# A nanobody against a dienelactone hydrolase domain

The starting design was a 120-residue nanobody that sat across a strand and a neighbouring helix of its target, a dienelactone hydrolase domain-containing protein from the Terrabacteria group. All structures and effects on binding described here were computed, and none was measured.

Target sequence: MQHTAKVAVMGYCMGGALTVLAAVHVSELDAAVCWYGVPPEAAGDTSTIAIPFQGHFALNDAFFPIDQADALEAKLEAGNVTYECYRYEAQHAFGNENNDIYDPVATQQAWERSLAFLSTHLLANPTANP

Starting nanobody: EVQLAESGGGLVEPGGSLRLSCAASGRTEDILKMGWGRQAPGKQRELVATIRSTGSESYVDSVKGRFTISRDNAKNTVYLQMNSLKPEDTAVYYCNALSQYGDEPSKRSWGQGTQVTVSS

In silico complex, binder last:
Amino acid sequence: MQHTAKVAVMGYCMGGALTVLAAVHVSELDAAVCWYGVPPEAAGDTSTIAIPFQGHFALNDAFFPIDQADALEAKLEAGNVTYECYRYEAQHAFGNENNDIYDPVATQQAWERSLAFLSTHLLANPTANP
Amino acid sequence: EVQLAESGGGLVEPGGSLRLSCAASGRTEDILKMGWGRQAPGKQRELVATIRSTGSESYVDSVKGRFTISRDNAKNTVYLQMNSLKPEDTAVYYCNALSQYGDEPSKRSWGQGTQVTVSS
Repeated sequence: MQHTAKVAVMGYCMGGALTVLAAVHVSELDAAVCWYGVPPEAAGDTSTIAIPFQGHFALNDAFFPIDQADALEAKLEAGNVTYECYRYEAQHAFGNENNDIYDPVATQQAWERSLAFLSTHLLANPTANP
Repeated sequence: EVQLAESGGGLVEPGGSLRLSCAASGRTEDILKMGWGRQAPGKQRELVATIRSTGSESYVDSVKGRFTISRDNAKNTVYLQMNSLKPEDTAVYYCNALSQYGDEPSKRSWGQGTQVTVSS
């Protein structure tokens, strides 16, 4: 009998960039959810990601400009990665409720989408009784 | 669904100019940004220039100062003015539109492409 527990990584800002790299380098992960972080291309080849990936990116991000998210998505597409990305009319760190930048509407949407994605990829049992 | 129609490609000598057009039709109200990508033989497609509905422009470094993207929001049409063309600009150029509708993820739609050849 094989253990069926699944593990995901989720991160924000710098933690989001690290989440993308974890998806590239850590073979034990089953899903990744990234909020408004993009690592340098030299740090890993994102076209090699083999797990479901979800991204949440701010169109007006001054720290991780949206063109970096566009380039990341192009790599995911080239690698036939199972992914989905969402863009929000918001600024970097829009999910930080202790900041004037906080966008409660975008945050609610991104959070609901994160939970649904994780539910789909962590709680689903794709094969019974290996 | 968004449909994209490109035009304006052709053969031009090094140093020459071309202007590409792309008209979007269909569900255009949810387009977040439009732009151009290109694919040279044996290479992956790369984004070249983008413009948001707000007018914000972005370019890949290799075309900055030579290419200019513009848009006519009333016609959902974008233009790429390509000046000082070099042989390395030879590629199929694809119009694209990034849209996001309701609770669906972002989707990038691509046109069928127009050939640009820069050769003496």

Residues are numbered sequentially along each chain, without an antibody scheme. The binder's CDR3 loop ran along target strand residues E84 to R87 and reached target R113. K33 in CDR1 faced the acidic D67 and D70 of the target helix, while R52 in CDR2 reached target L59, N60 and E89. Each variant was built from and compared with the best design so far, called the reference.

## CDR3 and the flanking CDR2 contacts

The first variant combined R52I and D103Y. Binder R52 had hydrogen-bonded to target L59 and N60 and paired with E89, while binder D103 had made a backbone hydrogen bond to target Y86 and a salt bridge with R113. Predicted affinity decreased sharply, and the nanobody could not be placed reliably. Hydrophobic side chains cannot replace charge pairs, but either change could have been responsible.

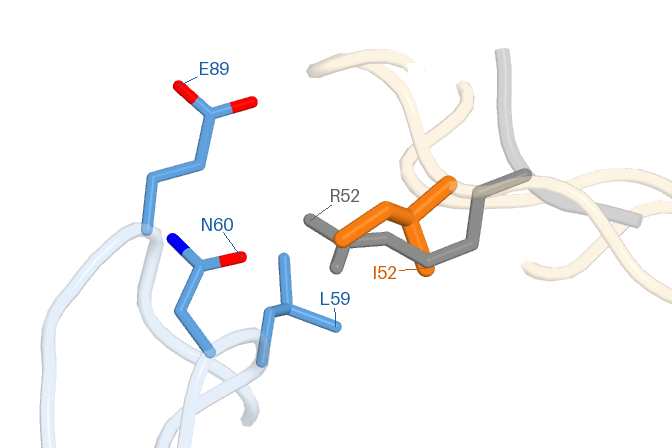
R52I near target L59, N60 and E89, with the old side chain gray, the new one orange and target residues blue. The close-ups each come from a single predicted structure, whose polar contacts are dashed; the text counts only contacts that most of the models share.

Next came P105G with S106G. Binder P105 had rested against target E84 and Y86, and binder S106 had touched target R87 and hydrogen-bonded to the C85 backbone through both its main chain and its hydroxyl. The result was a large decrease in predicted affinity, with no dependable binding geometry. Adjacent glycines probably loosened the loop as well as removing side-chain contacts.

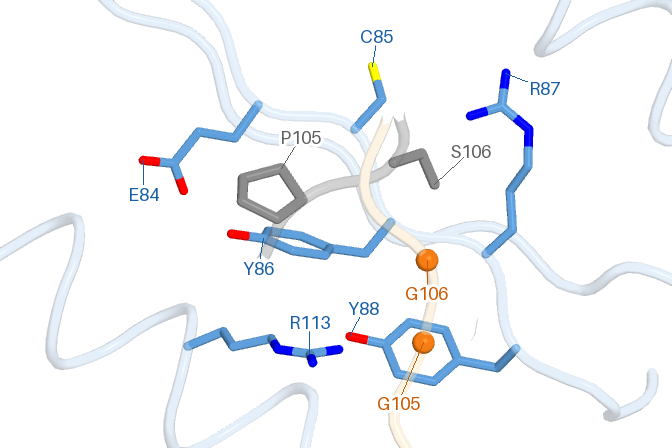
P105G and S106G beside target E84 to Y88 and R113.

R108L replaced a binder arginine that formed a salt bridge with target D70 but lay near the like charge of target R87. Predicted affinity decreased. The leucine touched target A74, and binder Q44 gained hydrogen bonds to target S47 and K75, but binder K33 and R52 lost their links to target D67 and L59, respectively. In this setting, the new contacts apparently did not repay the losses.

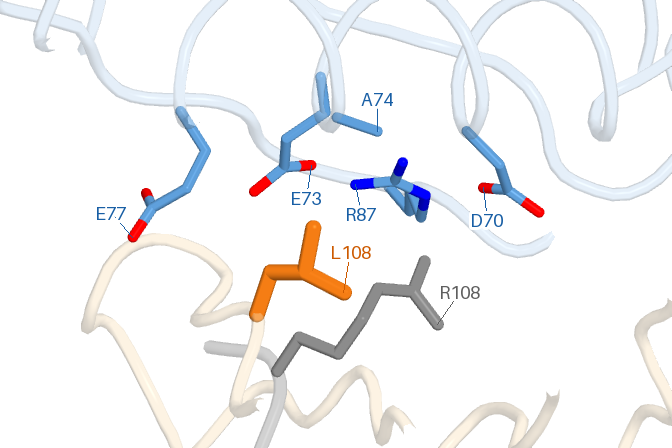
R108L among target D70, E73, A74, E77 and R87.

P105T changed only the binder proline lying against target E84 and Y86. Predicted affinity decreased steeply, and the model gave no trustworthy complex. Threonine is similar in size but lacks the ring that restrains the backbone, which may have held the loop against the strand.

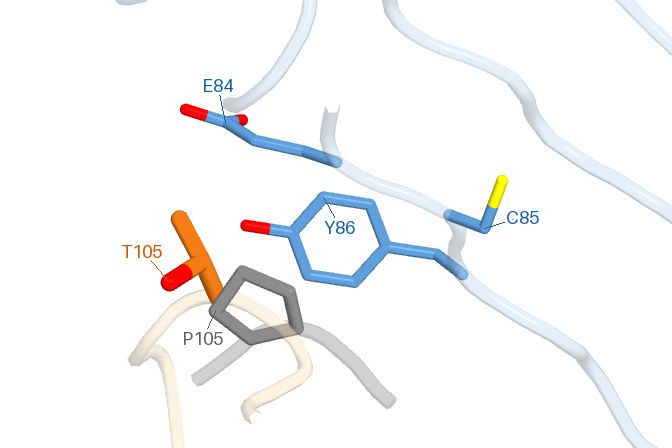
P105T next to target E84, C85 and Y86.

L98A shortened the binder leucine that leaned on target R87. A large decrease in predicted affinity followed, and the nanobody's position became uncertain. An arginine offers a hydrocarbon stem and a flat face for packing, and alanine was probably too short to use them.

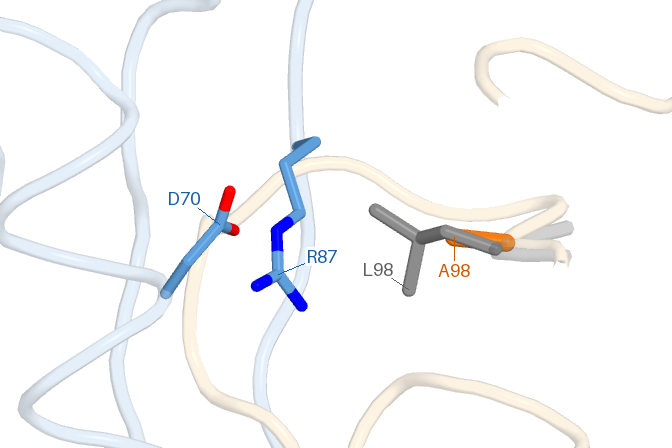
L98A overlaid on the reference pose, with target D70 and R87.

Another variant paired L98V with R108L, altering the binder's leucine contact with target R87 and its salt bridge to target D70. Predicted affinity decreased. Binder V98 still touched target R87, and binder L108 lay against target E73 and A74, with a backbone hydrogen bond to E73. Hydrogen bonds from binder R52 to target L59 and binder G102 to target R113 disappeared. Since R108L alone had also been unfavorable, valine could not be assigned the blame.

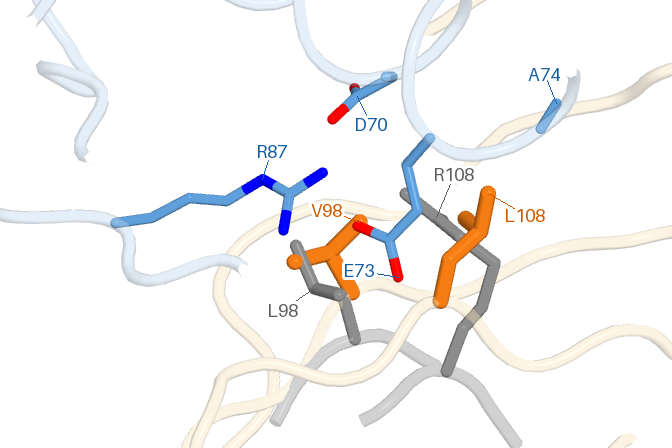
L98V and R108L with target D70, E73, A74 and R87.

R52D and G102E put acids in place of the binder arginine that reached target L59, N60 and E89 and the glycine whose backbone bonded to target R113. Predicted affinity was essentially unchanged, and the starting design remained the reference. Binder E102 kept the backbone bond, but D52 found no lasting partner. Binder Q44 and L47 gained contacts, while binder S106 left target R87 and binder R108 lost its salt bridge to target D70. Gains may have offset losses, and the R52 contacts appeared dispensable in this combination.

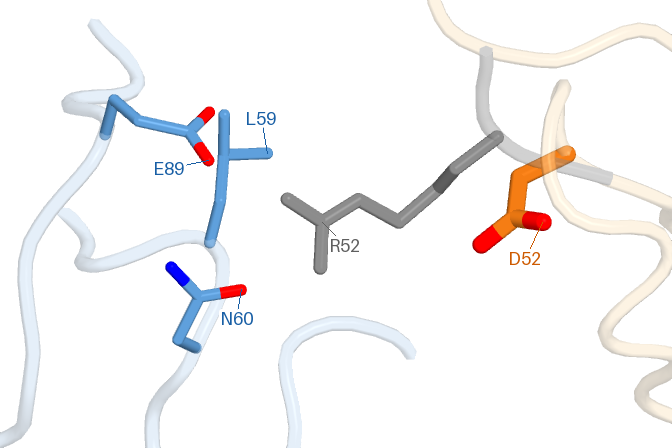
R52D near target L59, N60 and E89.

P105I offered target E84 and Y86 a larger hydrophobic side chain than the proline they had touched. Predicted affinity decreased greatly, and no reliable arrangement emerged. Together with the threonine result, this suggested that proline's shape mattered more than its nonpolar character.

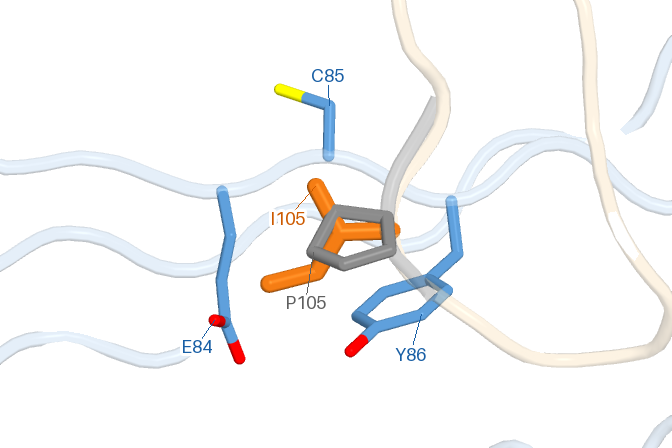
P105I superimposed on the reference pose, beside target E84, C85 and Y86.

L98Q exchanged the binder leucine against target R87 for a polar residue of comparable size. This brought a large decrease in predicted affinity and left the complex poorly defined. Size alone seemed insufficient at a position that probably needed a nonpolar surface.

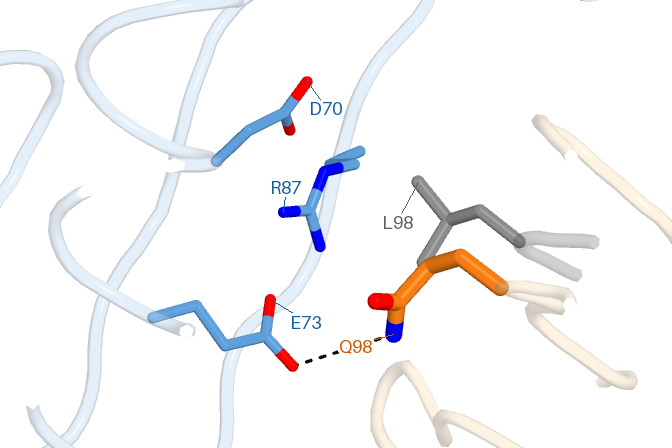
L98Q with target D70, E73 and R87.

## CDR1 and the acidic helix

K33S removed the binder lysine that formed salt bridges with target D67 and D70. Predicted affinity increased, and this variant became the reference. The serine made no persistent contact. Binder Q44 and L47 settled against target A78 and A74, respectively, and binder R52 moved from target L59 and N60 to I66. The smaller residue may have let the nanobody seat better on the helix. Salt bridges carry a cost in stripping water from charges, so they are not always a net benefit.

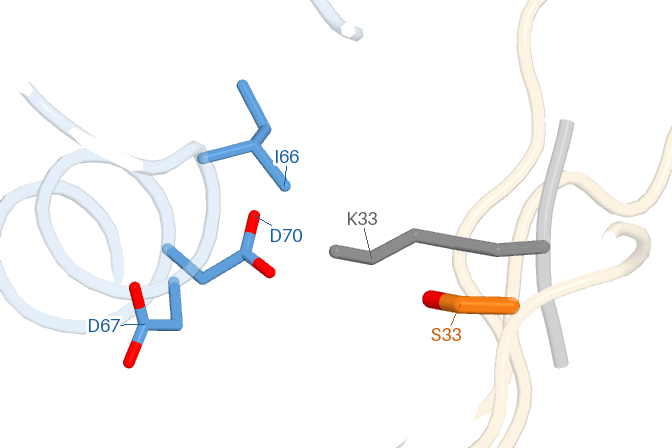
K33S facing target I66, D67 and D70.

## CDR3 and CDR2 around the strand and helix

With K33S carried forward, S106F replaced the binder serine that hydrogen-bonded to target C85 and R87. Predicted affinity decreased sharply, and the binding mode was unresolved. Phenylalanine has no hydroxyl, and its ring was probably too bulky for a site where the two backbones met.

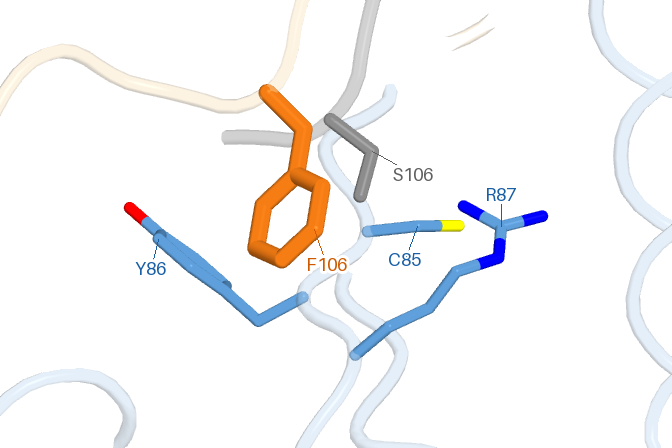
S106F laid onto the reference pose, with target C85, Y86 and R87.

T54D changed a CDR2 threonine that had no regular contact with the target. Predicted affinity increased, so the change joined K33S in the reference. The aspartate had no stable target partner either, and the contacts did not explain the gain.

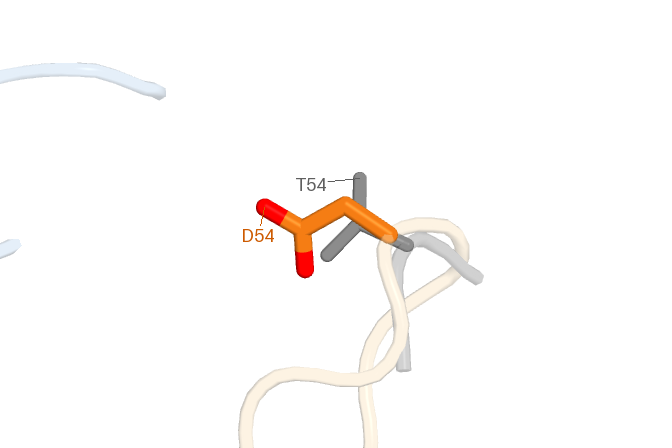
T54D, with no target residue near enough to be drawn.

L98R put a positive charge where the binder leucine had lain against target R87. The decrease in predicted affinity was large. Binder R98 formed salt bridges with target E73 and E77 but sat close to the positive R87. Binder R108 traded its salt bridges with target D70 and E73 for E77, and binder S106 lost its hydrogen bond to target R87. Repulsion and disturbed neighbours plausibly outweighed the new charge pairs.

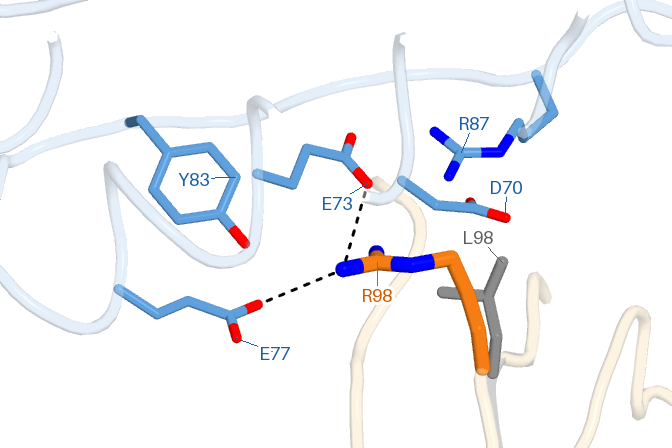
L98R among target D70, E73, E77, Y83 and R87.

T50W was then combined with R108L. Binder T50 had made no lasting contact, while binder R108 paired with target D70 and E73, close to target R87. Predicted affinity increased, and both changes entered the reference. The tryptophan covered target D67 and D70 and hydrogen-bonded to D70, and the leucine lay along target E73, A74 and E77. Binder S58, D103 and S106 gained hydrogen bonds to target D67, R113 and E73, respectively.

R108L had lowered predicted affinity in the starting design. Here tryptophan may have taken over at target D70, making the arginine unnecessary. However, T50W was never tried alone, and the reference now held K33S and T54D, so neither new change could be credited separately.

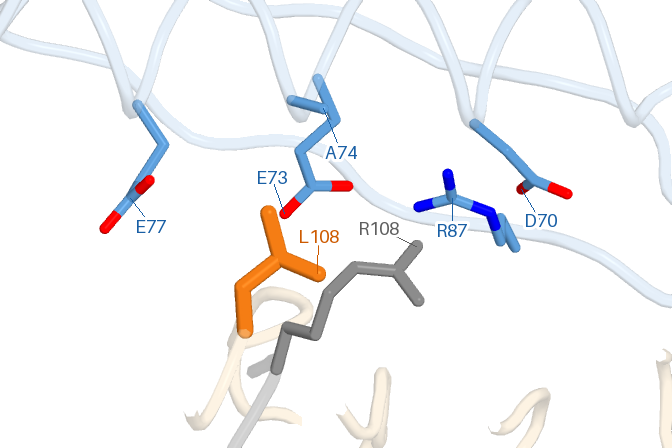
R108L beside target D70, E73, A74, E77 and R87.

L98F and S106Y introduced aromatic rings in place of the binder leucine against target R87 and the serine bonded to target E73, C85 and R87. Predicted affinity decreased greatly, with no credible placement of the nanobody. Crowding beside the strand was a likely cause, although the two effects could not be separated.

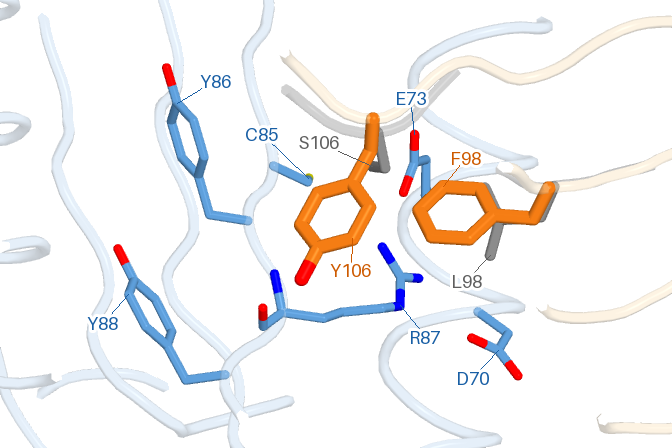
L98F and S106Y overlaid on the reference pose, with target D70, E73 and C85 to Y88.

## The whole interface

The best design carried K33S, T50W, T54D and R108L. It showed a large increase in predicted affinity over the start, and its interface was modelled with confidence.

Final nanobody: EVQLAESGGGLVEPGGSLRLSCAASGRTEDILSMGWGRQAPGKQRELVAWIRSDGSESYVDSVKGRFTISRDNAKNTVYLQMNSLKPEDTAVYYCNALSQYGDEPSKLSWGQGTQVTVSS

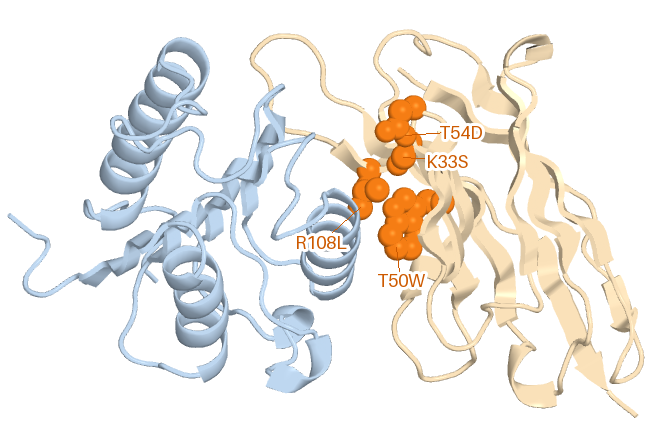
The final complex, with the target pale blue, the binder pale orange and side chains that differ from the start as orange spheres.

Along the target strand, the predictions favored keeping the binder's original CDR3 anchors: a medium-sized aliphatic residue at 98 against target R87, proline at 105 against target E84 and Y86, and a small serine at 106 bonded to the target C85 backbone. Binder D103 also kept its salt bridge to target R113, although its contribution was never isolated.

Along the acidic helix, the predictions favored packing and hydrogen bonding over some of the original salt bridges. On the binder, this meant a small residue at 33 and tryptophan at 50 together with leucine at 108, with framework Q44, R45, L47 and W110 also touching the helix. Aspartate at binder position 54 was favored for reasons that remained unclear.

The predictions argued against replacing binder P105, placing aromatic rings at 106, making 98 very small, polar or charged, and introducing leucine at 108 without the accompanying changes.